# Substitutions in a minibinder against a flavodoxin-like protein

The target is a flavodoxin-like domain-containing protein from Methanomassiliicoccales: MRILVMYDSFYGNTERIAKAISEGIREGGHEVDCRHQSVSGEQDFLGVHLWILGSPTRWGRPTFRFKTLVRNAVKDAGKDHDFVVFDTRFEEVHSGAADRLHRMLSKEGLRPLLPPQNFFVEGSELRSEQEEKALQLGRTIAALL

The starting binder has three helices and 63 residues: SAIEAVADMIIDQFFEDDDEIDPETRATMFAKISAYLTLNGLDDPETVTDDQKDDAVDWAGRN

Predicted structure:
């Protein structure tokens, strides 16, 4: 299957998670397009079976620019897509970017494959086990396809 | 002021689907975003880009 992993990242943490998820999916024999939002547009959401969408959490929300890109993609590419959302966050955050993206996409009628996925940062860096968790998530997603 | 109008706009747009933020949190965010906008000369709501809004929000969270 053809899978999109689309993400925003300021400091590299969300990027590391996106790349680990992508590797786990590729191990399952699927084609993955893993892209940062800054080199992407609505056209990159077309012709794929699954949207995997990730943002860092800022003040409980996804980045403004990523939310705008995803909203436009839903409008242009339609609602015939399954999705998985993820974020990076501090451990004490109980509601963040992934929760908001999940709500937005569900209200538009898109179908979640999994509940929102969270990956923890400590200070400015990922906690040590989070990339392995992301790799395992990618393997799990591949098995569900 | 023009700076304050841009800061209000960013906060309102950022929380648009959930207009309920804690007033103390809003005041803190407003002060920090206003400082960022002042330092960078971002005083026109018609020209501020989504990237600039995200930079302001990120800066406010770190400073």
């Amino acid at each position: 299957m053809r899978i999109l992993v689309m993400y925003d990242s300021f400091y590299g943490n969300t990027e590391r998670i996106a790349k680990a998820i992508s590797e786990g999916i590729r191990e399952g024999g699927h084609e993955v397009d893993c892209r940062h939002q800054s080199v992407s547009g609505e056209q990159d959401f077309l012709g794929v079976h699954l949207w995997i969408l990730g943002s860092p959490t800022r003040w409980g929300r996804p980045t403004f620019r990523f939310k705008t890109l995803v909203r436009n993609a839903v409008k242009d590419a339609g609602k015939d897509h399954d999705f998985v959302v993820f974020d990076t966050r501090f451990e004490e955050v109980h509601s963040g970017a992934a929760d908001r993206l999940h709500r937005m996409l569900s209200k538009e009628g898109l179908r979640p494959l999994l509940p929102p996925q969270n990956f923890f940062v400590e200070g400015s860096e990922l906690r040590s086990e989070q990339e392995e968790k992301a790799l395992q998530l990618g393997r799990t997603i591949a098995a569900l396809l | 002021s023009a700076i304050e109008a841009v800061a209000d706009m960013i906060i309102d747009q950022f929380f648009e689907d959930d207009d309920e933020i804690d007033p103390e949190t809003r005041a803190t965010m407003f002060a920090k975003i206003s400082a960022y906008l002042t330092l960078n000369g971002l005083d026109d709501p018609e020209t501020v880009t989504d990237d600039q809004k995200d930079d302001a929000v990120d800066w406010a969270g770190r400073n």

The target site combines aromatic residues (F10, Y11, W59, F64) with basic ones (R58, R61, R65, K67, R71, R100), alongside D8, T63 and T68. All structures and binding effects here are model predictions, and experiments might show otherwise. Each design is made from, and compared with, the best one so far, called the template.

## 1. M29A

Binder M29, in helix 2, lies against target W59. Shortening it to alanine is predicted to be deleterious. A29 still touches W59, and binder F15 now does too, so the contacts do not explain the loss.

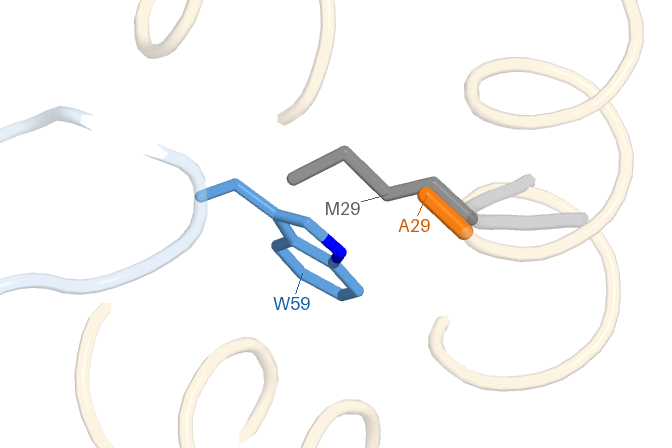
M29A beside target W59, with the old side chain gray, the new one orange and target residues blue. Here and below, any dashes link polar atoms that lie close in one sampled model; some don't hold up in repeat predictions, and the text doesn't count them.

## 2. G61K

Binder G61, in helix 3, only grazes target W59. With lysine here, predicted affinity is lower. K61 rests on W59, but binder V57 loses its backbone hydrogen bond to that residue, and binder D18 its salt bridge to target R61. The added bulk may shift the fit.

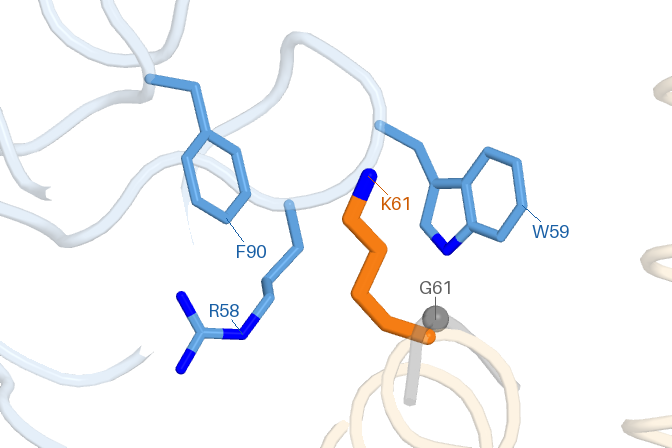
G61K near target R58, W59 and F90.

## 3. D18E, D50W, R62F

Binder D18, in the first loop, pairs with target R61 and R100. In helix 3, D50 contacts target F64, R65 and T68, while R62 hydrogen-bonds to target Y11. Replacing all three is predicted to be strongly deleterious. E18 has no stable partner, W50 retains only target F64, and F62 moves to target R58. The lost polar contacts probably matter, though their effects cannot be separated.

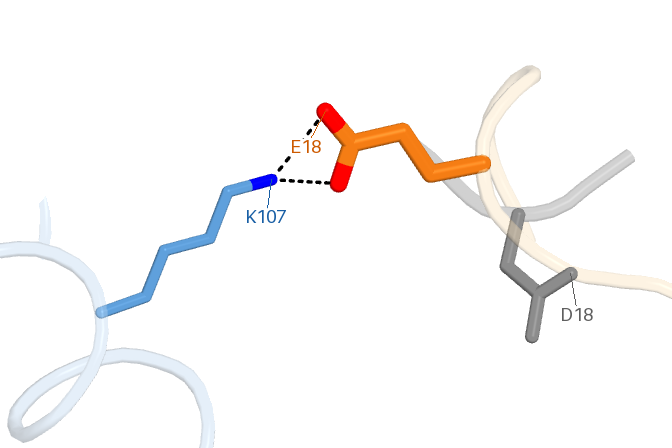
D18E near target K107, with the old binder laid onto the new pose.

## 4. F14E, D50S, D58Q

Binder F14, in helix 1, sits against target R58, W59, R61 and F64, and D50 caps the target's T68 hydroxyl with a hydrogen bond. Binder D58, in helix 3, contacts target F10, Y11 and R58. Predicted affinity is far lower after these substitutions, and no reliable complex emerges. Placing a carboxylate among aromatic rings is one plausible cause.

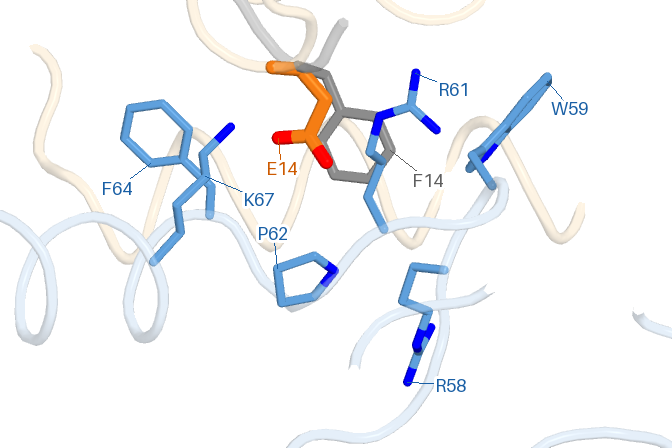
F14E with target R58, W59, R61, P62, F64 and K67.

## 5. F14L, T25I, D50E

This design again alters binder F14 and D50, both beside target F64, and adds T25, which touches target W59 from helix 2. The combination is predicted to be beneficial and becomes the template. L14 packs against target R61 and F64 and gains a backbone hydrogen bond to R61. I25 and E50 keep their predecessors' partners, while binder D19 takes over D18's salt bridges. Leucine may seat helix 1 better, and isoleucine may suit the tryptophan ring, but neither is tested alone.

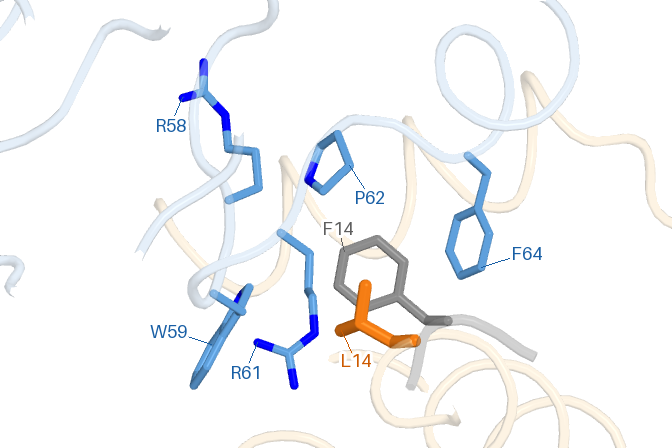
F14L with target R58, W59, R61, P62 and F64.

## 6. E16F, D17R, D19L

In the binder's first loop, E16 pairs with target K67 and R71, D17 with K67, and D19 with R61 and R100. Predicted affinity is much lower without these acids. F16 and L19 find no lasting partners, and R17 approaches the like-charged target K107. Although binder D18 recovers the bridges to R61 and R100, the loop probably complements this basic surface poorly.

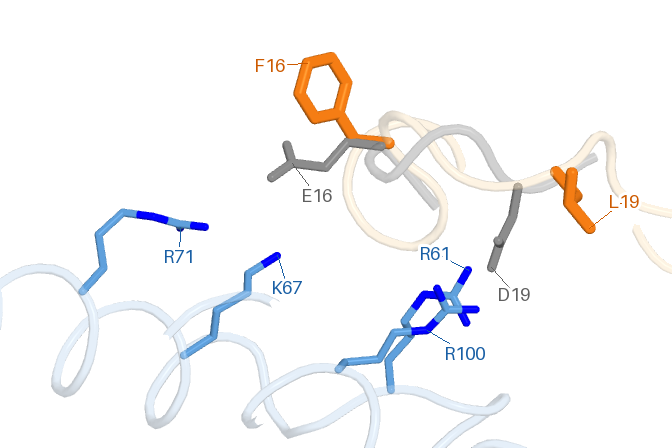
E16F and D19L with target R61, K67, R71 and R100.

## 7. K53E, D54T, D55F, R62F

All four positions lie in binder helix 3. K53 touches target F64, D55 brushes F10, and R62 bonds to Y11. D54 accepts backbone hydrogen bonds from target F64 and R65 and forms a salt bridge with R65. The set is predicted to be strongly deleterious, and the binder cannot be placed with confidence. Threonine is probably too short, and lacks the charge, to reproduce D54's network, though the other substitutions may contribute.

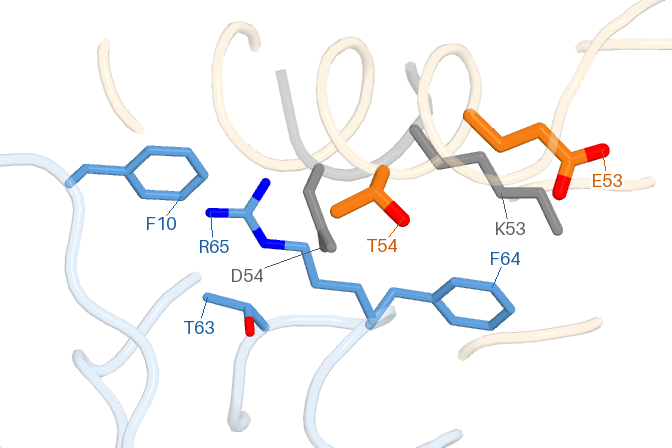
D54T and K53E with target F10, T63, F64 and R65.

## 8. F15E

Binder F15, at the end of helix 1, lies against target R61. Glutamate gives a far lower predicted affinity. E15 hardly reaches R61, and salt bridges from binder E16 to target R71 and from D19 to R61 and R100 disappear. Opposite charge is evidently not enough: the ring probably offers the arginine a flat surface and helps position the loop.

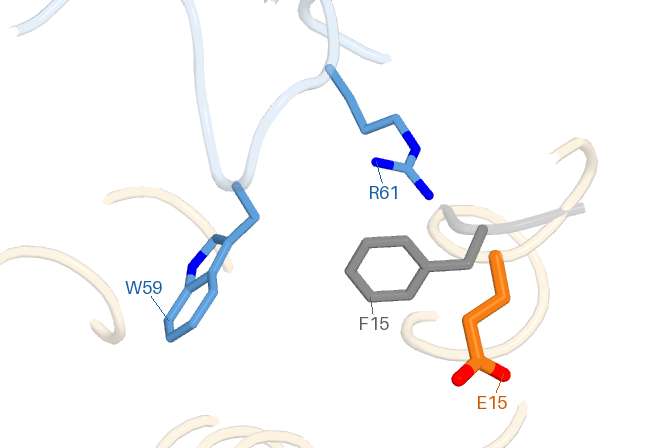
F15E with target W59 and R61.

## 9. E50L

Binder E50 packs against target F64 and R65 and hydrogen-bonds to T68. Predicted affinity is higher with leucine, which is carried forward. L50 contacts R65 and T68, while binder D17 and D18 replace D19 in pairing with the target's arginines. The hydrogen bond appears dispensable, perhaps because leucine covers the nonpolar parts of R65 and T68 without the cost of desolvating a charge.

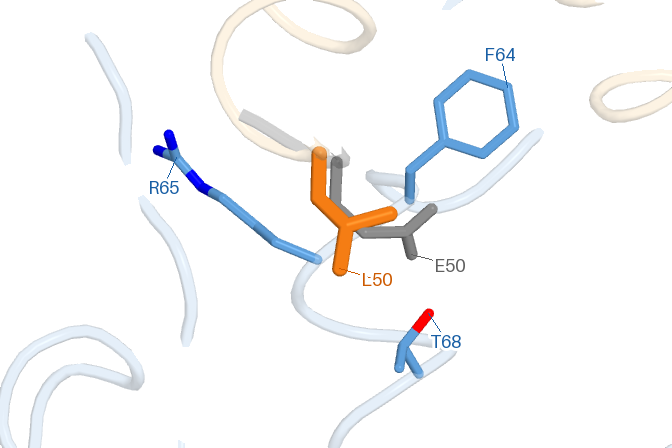
E50L with target F64, R65 and T68.

## 10. M29A, A31R, L39M, V57T

Binder M29 and V57 both touch target W59, and V57 also makes a backbone hydrogen bond to it. A31 and L39, in helix 2, have no stable target contact. Together the substitutions are predicted to be beneficial, and all four enter the template. A29 still touches W59, T57 keeps only the hydrogen bond, and R31 and M39 stay off the interface. Binder F15 gains packing with target W59, and D17 with R100. Since M29A alone was predicted to be deleterious, either its effect depends on context or the other substitutions outweigh it.

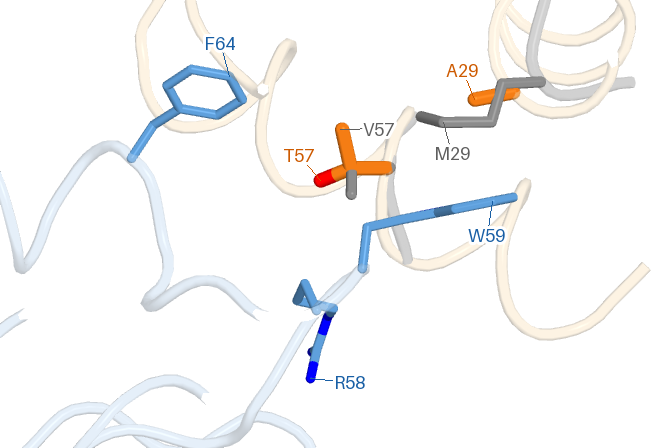
V57T and M29A with target R58, W59 and F64.

## 11. E16K, D18E, A29V

Binder E16 and D18 bridge to target K67, R71, R61 and R100 between them, and A29 adjoins target W59. Predicted affinity is far lower for this design, which has no dependable pose. Repulsion between binder K16 and the basic patch is a likely contributor.

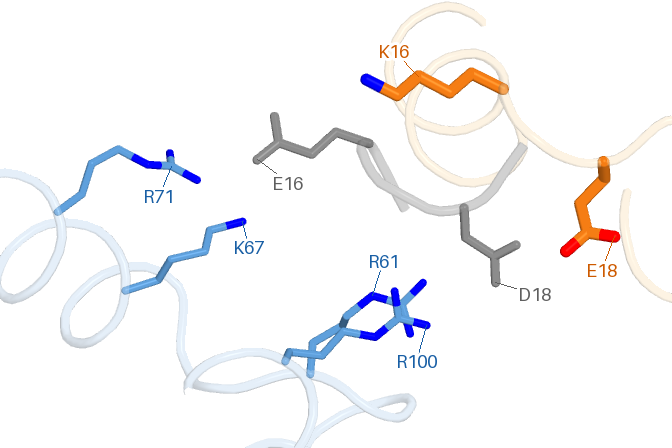
E16K and D18E with target R61, K67, R71 and R100, the variant laid onto the earlier design's pose.

## 12. P45V

Binder P45, in the loop before helix 3, makes no persistent target contact. Valine is predicted to be strongly deleterious, leaving the binding mode uncertain. Contacts offer no explanation, but proline's rigid backbone may help organize the binder's fold.

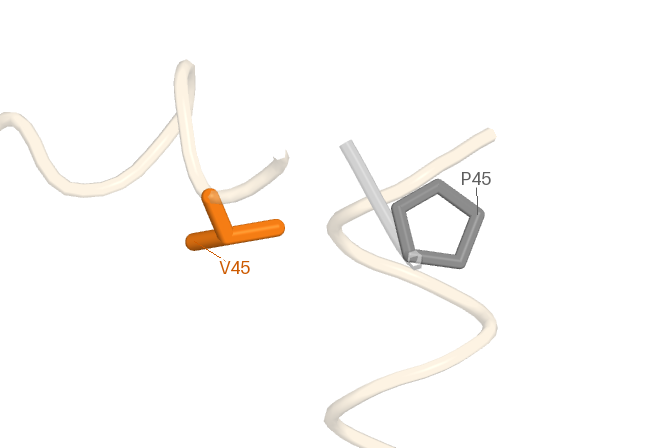
P45V, with the variant laid onto the earlier design's pose and no target residue close enough to draw.

## 13. F15I, D17E, D54L

Binder F15 rests on target W59 and R61, D17 pairs with R61 and R100, and D54 bonds to the target backbone at F64 and R65. These substitutions give a much lower predicted affinity and no credible pose. Leucine cannot accept D54's hydrogen bonds and isoleucine lacks F15's ring, so either could be responsible.

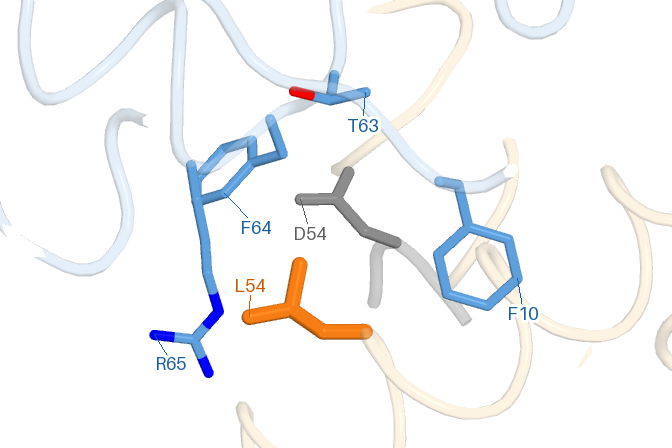
D54L with target F10, T63, F64 and R65.

## 14. E16D, T57F, D58N

Binder E16 reaches target K67 and R71, T57 bonds to W59 through the backbone, and D58 engages F10, Y11 and R58. The design is predicted to be strongly deleterious. The shorter D16 reaches only K67. F57 packs against target R58, W59, R61 and F64 but loses the backbone bond. N58 trades the R58 salt bridge for a hydrogen bond, and binder R62 loses its bond to Y11. Extra packing apparently cannot offset these polar losses.

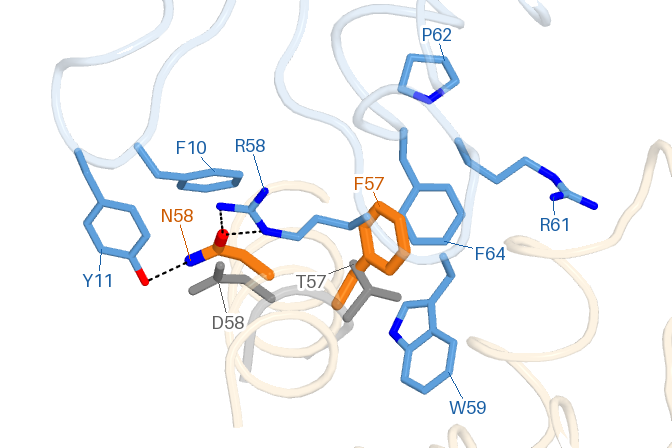
D58N and T57F with target F10, Y11, R58, W59, R61, P62 and F64.

## 15. F15L, T57S, D58A

Binder F15 and T57 flank target W59, while D58 hydrogen-bonds to target Y11 and pairs with R58. With smaller residues at all three positions, predicted affinity is far lower and the model settles on no trustworthy complex. Losing both the ring and the carboxylate plausibly removes two anchors.

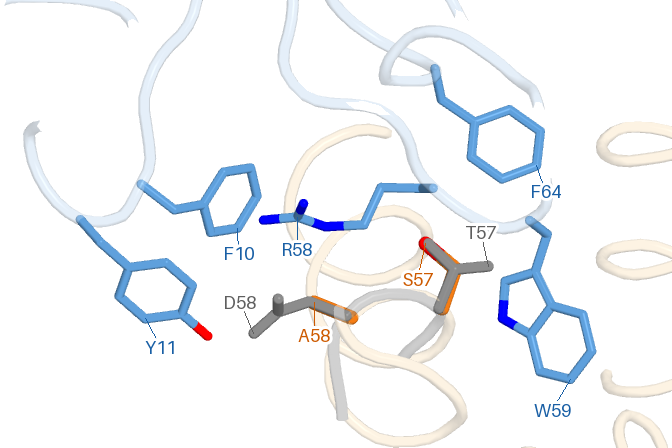
D58A and T57S with target F10, Y11, R58, W59 and F64.

## 16. Q13L, A29P, D51E, R62E

Binder Q13 touches target F64, A29 touches W59, D51 pairs with R65, and R62 bonds to Y11. This set is predicted to be strongly deleterious. L13, P29 and E51 keep their partners, but E62 leaves Y11 and only skims target T57, W59 and F90. Binder F15 loses W59, and D17 loses its bridge to R61. The missing Y11 contact and a proline within helix 2 are both plausible causes.

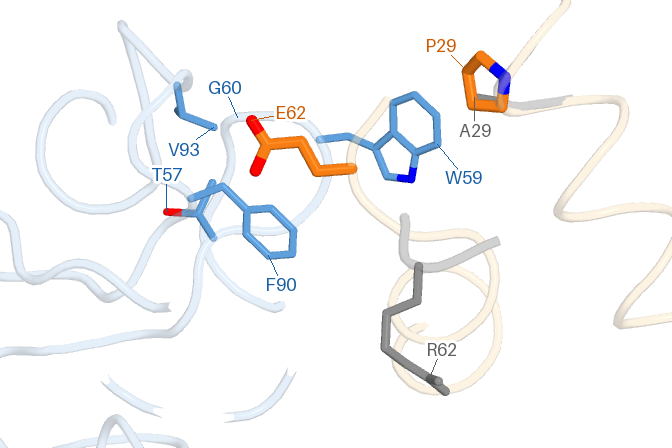
R62E and A29P with target T57, W59, G60, F90 and V93, the old binder laid onto the new pose.

## What the predictions favor

Design 10 is the best overall, carrying F14L, T25I, M29A, A31R, L39M, D50L and V57T. Its interface is modelled with confidence, and its predicted affinity is far higher than that of the starting binder.

Its sequence is: SAIEAVADMIIDQLFEDDDEIDPEIRATAFRKISAYLTMNGLDDPETVTLDQKDDATDWAGRN

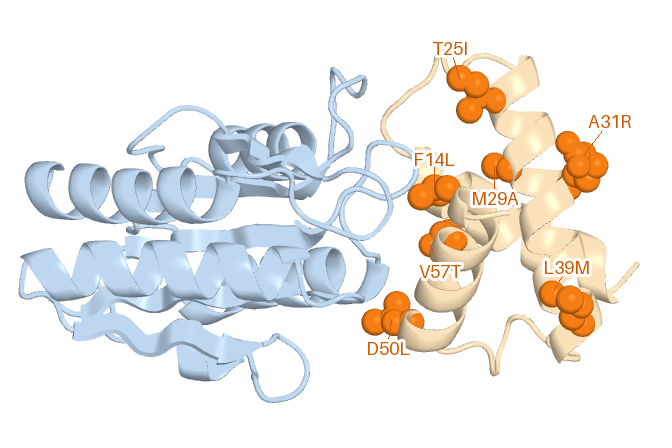
The final complex, with the target pale blue, the binder pale orange and side chains that differ from the start as orange spheres.

The predictions favor a nonpolar core around target W59 and F64, supplied by binder I10, L14, F15, I25, A29 and A60, with leucine at binder position 50 covering target R65 and T68. Single substitutions support F15 over glutamate, L50 over glutamate, G61 over lysine and P45 over valine.

The polar preferences are less certain because they come from combined substitutions. Binder E16, D17 and D18 supply negative charge to target K67, R71, R61 and R100. Along binder helix 3, D51 and D54 meet target R65, with D54 also bonding to the backbone; T57 keeps a backbone bond to target W59; D58 engages target R58 and Y11; and R62 bonds to Y11.

The predictions disfavor positive charge in the acidic loop, carboxylates at binder positions 14 and 15, bulk at 57 or 61, and loss of the aspartates at 54 and 58.